Client: What surface of the target does the binder cover?

Consultant: A patch on 6,7-dimethyl-8-ribityllumazine synthase from Pseudomonadota, made of a loop running into a helix near the start of the chain, a strand end with its following loop, and a later helix. The structures are computed, and every verdict on binding comes from a predicted interface, with nothing measured.

Client: The target's sequence is: MYNIAIVTSQFNEPVTHKLTAGAKDFFNQVSEKINVSDYFKVPGAVELPLFCSRLAKTKKYDAILMLGAVIYGETDHYDYVCQQVSYGCQQVALKYDIPVIFGILTCQTAELAFARVGGEKGNKGFSCAKALIETLDELALIE

The starting nanobody's is: QVQLQESGGGLVQPGGSLRLSCAASGTLSRIGATGWYRQAPGKERELVASIIGDGVPYYAESVEGRFTISRDNVKNTLYLQMNSLKPEDTAMYYCRDEGSRSWGQGTQVTVSS

Structure prediction before any mutation:
């Protein structure tokens, strides 16, 4: 039975709320494996690493799912945001020794992002939730 | 700094139509979503319709086919055409521009016989 935190950045909300819905769909399919699933929101993707670090520090959760969308044309900051969140995600996972799943879309266009939240390419939120549980199951085999 | 002001709400019978406007004091952002949310009494604010940049509009399932969002970049105005209104559409409607982090003050829509 796992305790899971899900943190969704709100920026690009038409995309990000679908990521959360996809993750919820997967967790409902495996509800017998989940003890607690807590959902949180932050304003944008850059807030995800700090918020997730604070959650990991509580030692309450076995894993964290980061959800968000960064779409090119968010000006000069696109590359910085993608690098900051990607690096921050990994730093939290390694510092606190828990899976932190990077469920953040980094897309050139809104259409590409929509394709990955229930469109032709499935739902990234769903697949990342699945990867989170699979990772936890594999980690449990390590003695 | 961008100020948003909604207008066009009111009382309408079921099946009726309203057109909401959201006038911006400056340029509506091309970064992030610009759209409409609504909040009924005792409920959380929910996304109704939005546009990310120049992309295809997004609509909540409950309003798809009945509502149309559009954006006039010359007038810096966002519109919501609401057709076939239902009592369930009764709410305060808010304009949101994510790029400028701005919300409007809201306009009331009431659908009642």
């Amino acid at each position: 039975m796992y305790n899971i935190a899900i943190v969704t950045s709100q920026f690009n909300e038409p995309v990000t709320h679908k990521l959360t819905a996809g993750a919820k769909d997967f967790f409902n399919q495996v509800s017998e494996k989940i003890n607690v699933s807590d959902y949180f929101k932050v304003p944008g993707a850059v807030e995800l690493p700090l918020f997730c670090s604070r959650l990991a520090k509580t030692k309450k959760y076995d894993a964290i799912l980061m959800l968000g969308a960064v779409i090119y044309g968010e000006t000069d900051h696109y590359d910085y945001v993608c690098q900051q969140v990607s690096y921050g995600c990994q730093q939290v996972a390694l510092k606190y020794d828990i899976p932190v799943i990077f469920g953040i879309l980094t897309c050139q266009t809104a259409e590409l992002a929509f394709a990955r939240v229930g469109g032709e390419k499935g739902n990234k939120g769903f697949s990342c939730a699945k990867a989170l549980i699979e990772t936890l199951d594999e980690l449990a085999l390590i003695e | 700094q961008v100020q948003l002001q909604e207008s066009g709400g009111g009382l309408v019978q079921p099946g009726g139509s309203l057109r909401l406007s959201c006038a911006a004091s400056g340029t509506l952002s091309r970064i992030g979503a610009t759209g409409w949310y609504r909040q009924a009494p005792g409920k959380e604010r929910e996304l109704v319709a939005s546009i990310i940049g120049d992309g295809v509009p997004y609509y909540a399932e409950s309003v798809e086919g009945r509502f149309t969002i559009s954006r006039d970049n010359v007038k810096n105005t966002l519109y919501l055409q609401m057709n076939s209104l239902k009592p369930e559409d009764t709410a305060m409607y808010y304009c949101r521009d994510e790029g400028s982090r701005s919300w409007g003050q809201g306009t009331q829509v009431t659908v009642s016989s």

How do they meet?

Consultant: Numbering runs sequentially along each chain, with no antibody scheme. The binder's CDR1 and CDR3 lie against the target's Phe11. CDR2 covers the target's Pro14 and reaches Ile71, Ala110 and Phe114, while the binder's framework Tyr37 hydrogen-bonds to the target's Glu13. This design is our first baseline.

Client: What does E98Q do in CDR3?

Consultant: It ranks far lower. The binder's Glu98 packs on the target's Phe11 and hydrogen-bonds to the backbone of Asn12 and Glu13, despite lying near Glu13's negative charge. Glutamine would remove that repulsion, yet no reliable pose emerges. Perhaps this arrangement depends on the carboxylate accepting those bonds.

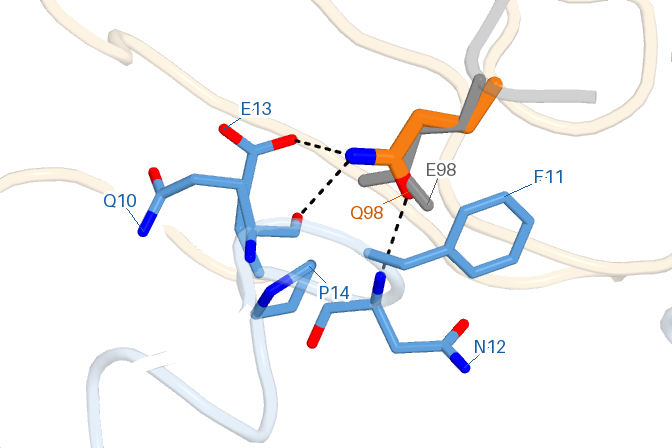
E98Q is shown by the target's Phe11, Asn12 and Glu13, with the old side chain gray, the new one orange and target residues blue. Here and below, any dashes link polar atoms that lie close in one sampled model; the text counts only contacts that most of the models share.

Client: And V56I/Y58F, in CDR2?

Consultant: That pair ranks lower. The binder's Val56 has a backbone hydrogen bond to the target's Glu111, whereas Ile56 makes no lasting contact. Phe58 keeps Tyr58's packing on the target's Pro14 and Lys18 but loses Phe114 and His17, including the His17 hydrogen bond. Either mutation could be responsible.

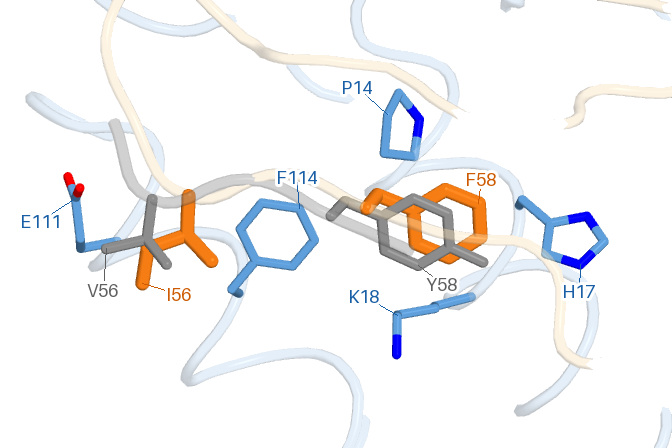
Y58F and V56I appear with the target's Pro14, His17, Lys18, Glu111 and Phe114.

Client: What about G32A/V56I/Y58F?

Consultant: This design ranks far lower. It adds a methyl group in CDR1, where the binder's Gly32 only grazes the target's Phe11 and Asn12. The predicted placement becomes too uncertain to read contacts from.

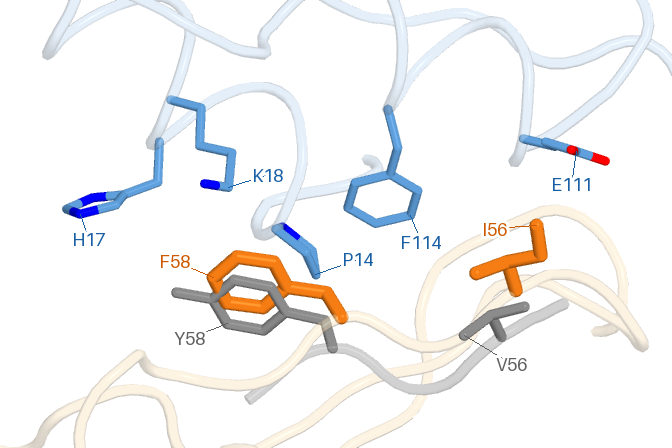
Y58F and V56I are drawn near the target's Pro14, His17 and Phe114.

Client: How does G32A fare alone?

Consultant: It also ranks far lower, with no dependable pose, so alanine alone is enough to unsettle the starting design. The methyl may not fit this arrangement, or the loop may need glycine's flexibility. The baseline stands.

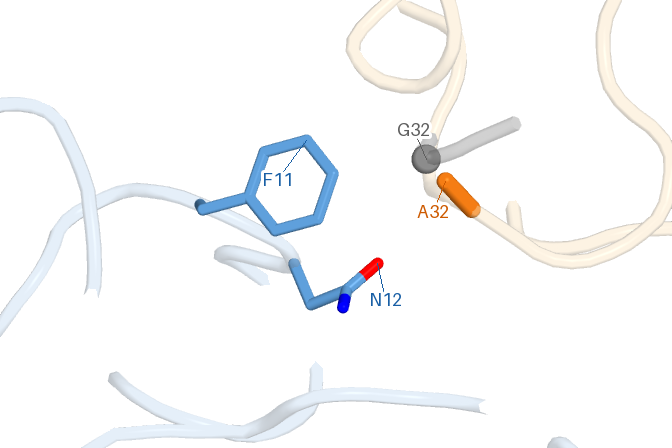
G32A is shown beside the target's Phe11 and Asn12.

Client: What happens with I31D/G32L/G99N?

Consultant: The ranking is far lower. In the baseline, the binder's Ile31 packs on the target's Phe11 and Gly73, and Gly99 in CDR3 brushes Phe11. The mutations put a charge and two larger side chains around that ring, and the pose becomes uncertain. I can't separate their effects.

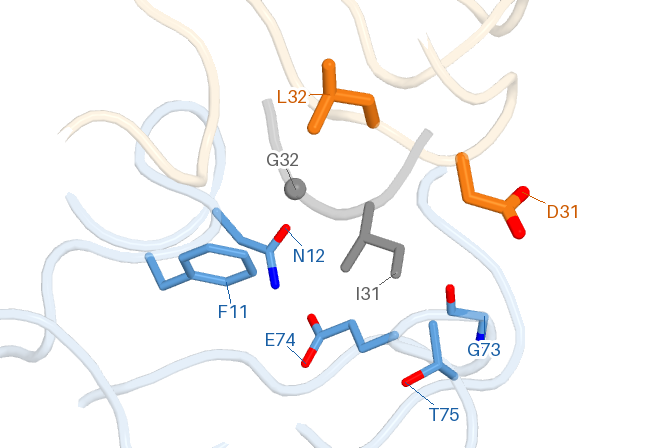
I31D and G32L are laid onto the earlier pose, near the target's Phe11, Gly73 and Glu74.

Client: And I31N/G32A/V56I?

Consultant: It ranks higher and becomes the baseline. The pose shifts: the binder's Asn31 rests on the target's Ile71, Ala32 packs on Phe11, and Ile56 only skims Pro14 and Phe114. The binder's Ala33 trades packing on Pro14 for a backbone hydrogen bond to Asn12, Ser50 takes up Pro14, and Tyr58 gains Glu13 while Tyr37 loses it. Alanine at 32 appears to suit this new arrangement, but the gain belongs to the combination.

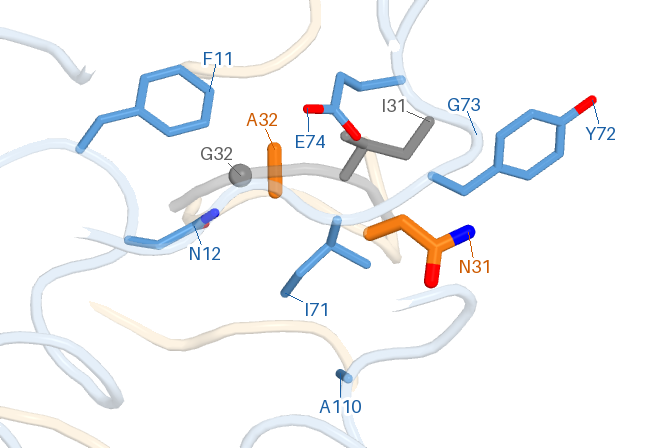
I31N and G32A are shown with the old binder laid onto the new pose, by the target's Phe11, Asn12 and Ile71.

Client: What does Y58F do on this baseline?

Consultant: It ranks about level, so tyrosine stays. Both rings pack on the target's Glu13, Pro14 and His17, which suggests the hydroxyl contributes little in this pose.

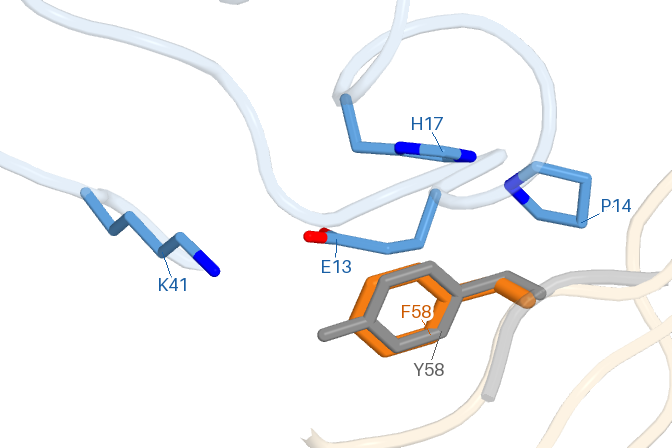
Y58F is drawn against the target's Glu13, Pro14 and His17.

Client: And Y58R?

Consultant: Arginine ranks far lower and leaves no trustworthy pose. One might expect it to pair with the target's Glu13, but the spot also includes Pro14 and His17. A long, charged side chain probably supplies that packing poorly.

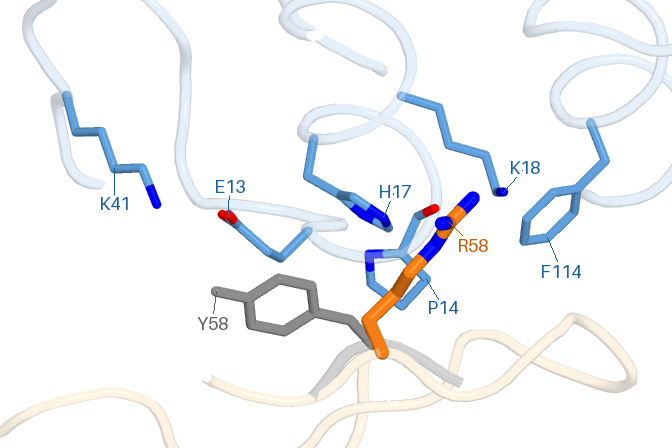
Y58R is laid onto the earlier pose, near the target's Glu13, Pro14, His17 and Lys18.

Client: How does E98Q fare on this baseline?

Consultant: Here it ranks higher and is carried forward. The binder's Gln98 keeps the packing on the target's Phe11 and the hydrogen bond to Asn12's backbone, and adds bonds to Gln10's backbone and to Glu13. The binder's Tyr37 also regains its bond to Glu13. An amide can donate hydrogen bonds as well as accept them, which seems to suit the shifted pose, though the same mutation hurts the starting design.

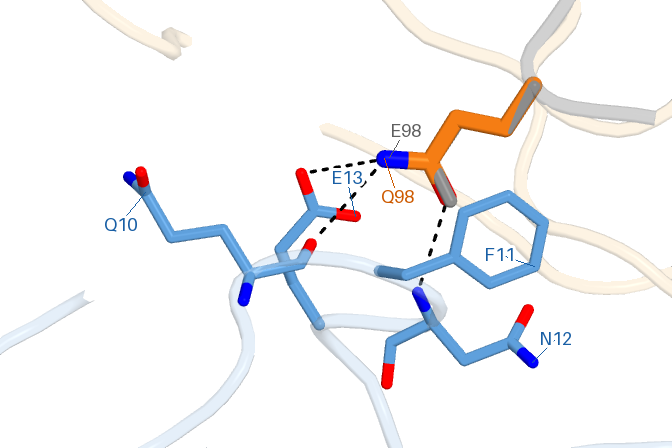
E98Q appears with the target's Gln10, Phe11, Asn12 and Glu13.

Client: What about N31L/I51G/G99N?

Consultant: Those rank far lower together, with no settled pose. The binder's Asn31 lies on the target's Ile71, while Ile51 in CDR2 and Gly99 hardly reach Pro14 and Phe11, respectively. Removing the side chain at 51 might loosen the nanobody's own fold, but any of the three could be the cause.

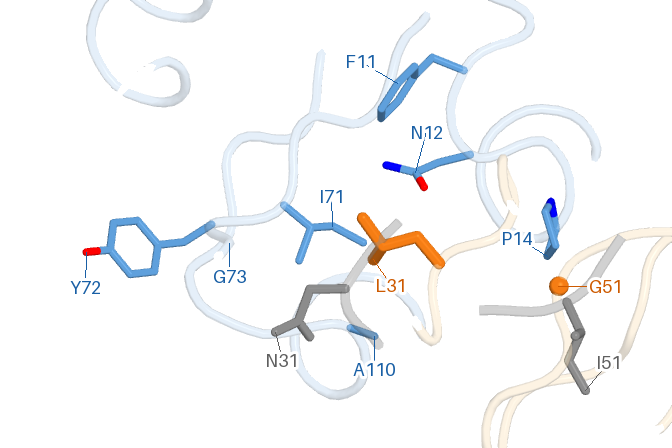
N31L and I51G are laid onto the earlier pose, by the target's Pro14, Ile71 and Gly73.

Client: And going back to glycine with A32G?

Consultant: That ranks far lower. The binder's Ala32 packs on the target's Phe11, whereas glycine merely brushes Asn12. Other contacts go too: the binder's Ser50 leaves Pro14, Ile52 leaves Ile71, and Gln98 loses its bond to Gln10's backbone. I infer that the methyl helps seat the whole interface in this pose.

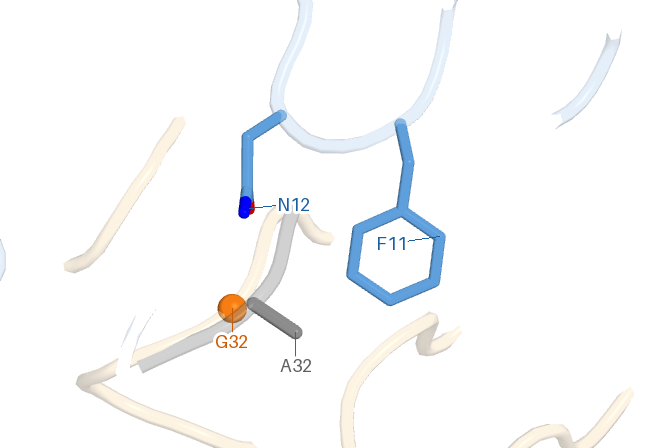
A32G is shown next to the target's Phe11 and Asn12.

Client: What does Y58L give?

Consultant: A higher ranking, and a new baseline. The binder's Leu58 packs on the target's Glu13, Pro14 and His17 just as tyrosine does, so the contacts don't explain the gain. A smaller nonpolar side chain may simply fit more comfortably than either ring.

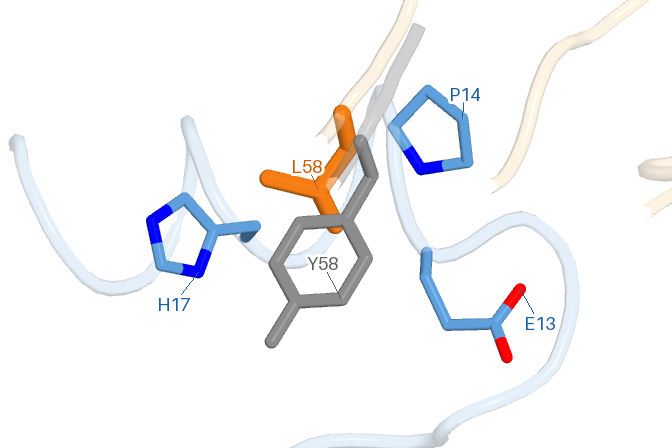
Y58L is drawn with the target's Glu13, Pro14 and His17.

Client: How about I51W?

Consultant: Tryptophan ranks lower. Like the binder's Ile51, it makes only glancing contact with the target's Pro14. The extra bulk gains no packing there, and the contacts leave the drop unexplained.

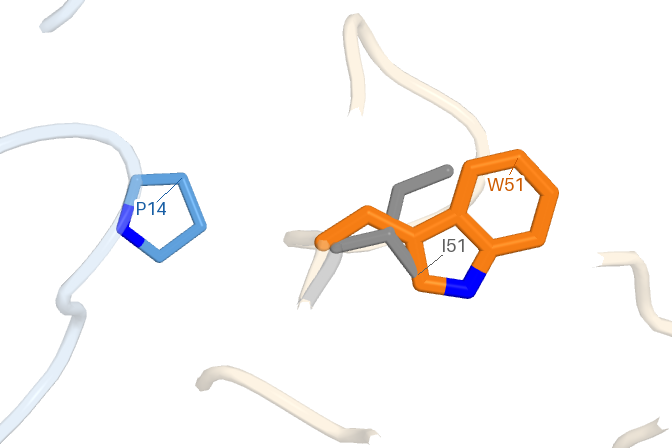
I51W appears near the target's Pro14.

Client: And N31M in CDR1?

Consultant: It ranks lower, so asparagine stays. In this comparison both side chains pack on the target's Ile71 and Glu74. A short polar residue may suit this partly charged edge better than a long nonpolar one, although the contacts show no difference.

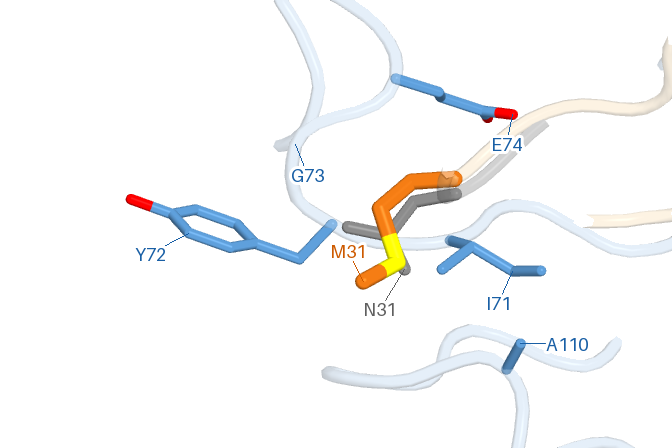
N31M is shown by the target's Ile71, Gly73 and Glu74.

Client: What happens with I52L/I56P in CDR2?

Consultant: The pair ranks higher, and both enter the baseline. The binder's Leu52 keeps isoleucine's contacts with the target's Asn12, Pro14, Ile71 and Phe114 and adds Ala110. Pro56 packs on Phe114, which Ile56 only grazes. Leucine's branching may fill this largely hydrophobic patch better, and proline may stiffen the loop, but neither mutation is tested alone.

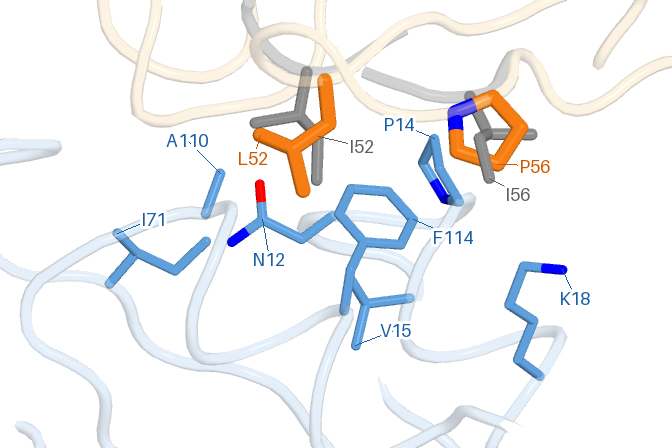
I52L and I56P are drawn with the target's Asn12, Pro14, Ile71, Ala110 and Phe114.

Client: What about I51R?

Consultant: The ranking is essentially unchanged, and isoleucine stays. Either side chain scarcely meets the target's Pro14, so the charge seems to find no partner on the target.

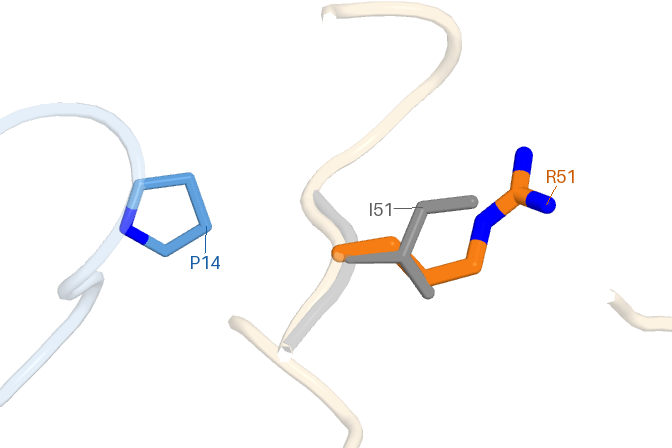
I51R is shown close to the target's Pro14.

Client: And N31I/L58Y/Q98E, which restores three starting residues?

Consultant: It ranks lower. The binder's Ile31 touches the target's Gly73 and Glu74 as well as Ile71, and Tyr58 matches leucine's contacts. Glu98, however, loses the bonds to Gln10's backbone and Glu13, and the binder's Tyr37 and Ser50 lose theirs to Glu13 too. That weakened network is a plausible cause, though the three mutations can't be disentangled.

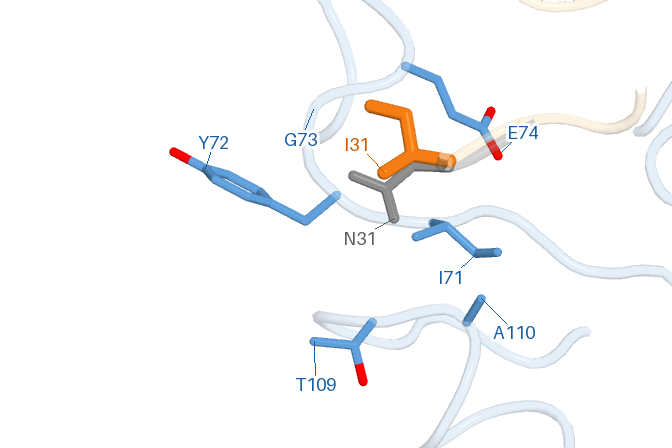
N31I appears with the target's Ile71, Gly73 and Glu74.

Client: Which design is best overall?

Consultant: The one carrying I31N/G32A/I52L/V56P/Y58L/E98Q. It ranks far higher than the start and has a confidently predicted interface.

Its sequence is: QVQLQESGGGLVQPGGSLRLSCAASGTLSRNAATGWYRQAPGKERELVASILGDGPPLYAESVEGRFTISRDNVKNTLYLQMNSLKPEDTAMYYCRDQGSRSWGQGTQVTVSS

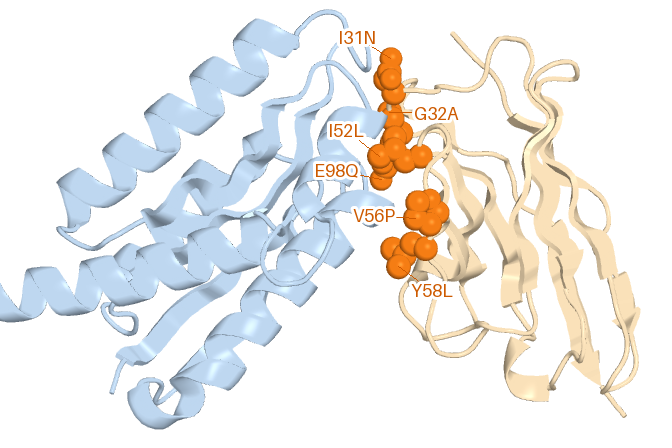
The final complex shows the target in pale blue and the binder in pale orange, with side chains that differ from the start as orange spheres.

Client: So what does this target want from a binder?

Consultant: The predictions favor hydrogen bonds along the target's Gln10 to Glu13, flanked by compact nonpolar packing. The binder's Gln98 bonds to the backbone of Gln10 and Asn12, its Ala33 makes a backbone bond to Asn12, and its Tyr37, Ser50 and Gln98 all bond to Glu13, against which framework Leu47 packs.

For packing, they favor alanine at the binder's position 32 against the target's Phe11, and leucine at 58 over Glu13, Pro14 and His17. Leu52 and Pro56 are favored as a pair on the patch around the target's Phe114. At the binder's position 31, beside the target's Ile71, asparagine is preferred to methionine.

In this pose they argue against glycine at the binder's position 32, arginine at 58, tryptophan at 51 and glutamate at 98. These preferences depend on context: Ala32 and Gln98 each rank far lower when placed alone in the starting design, and are favored only in the shifted pose.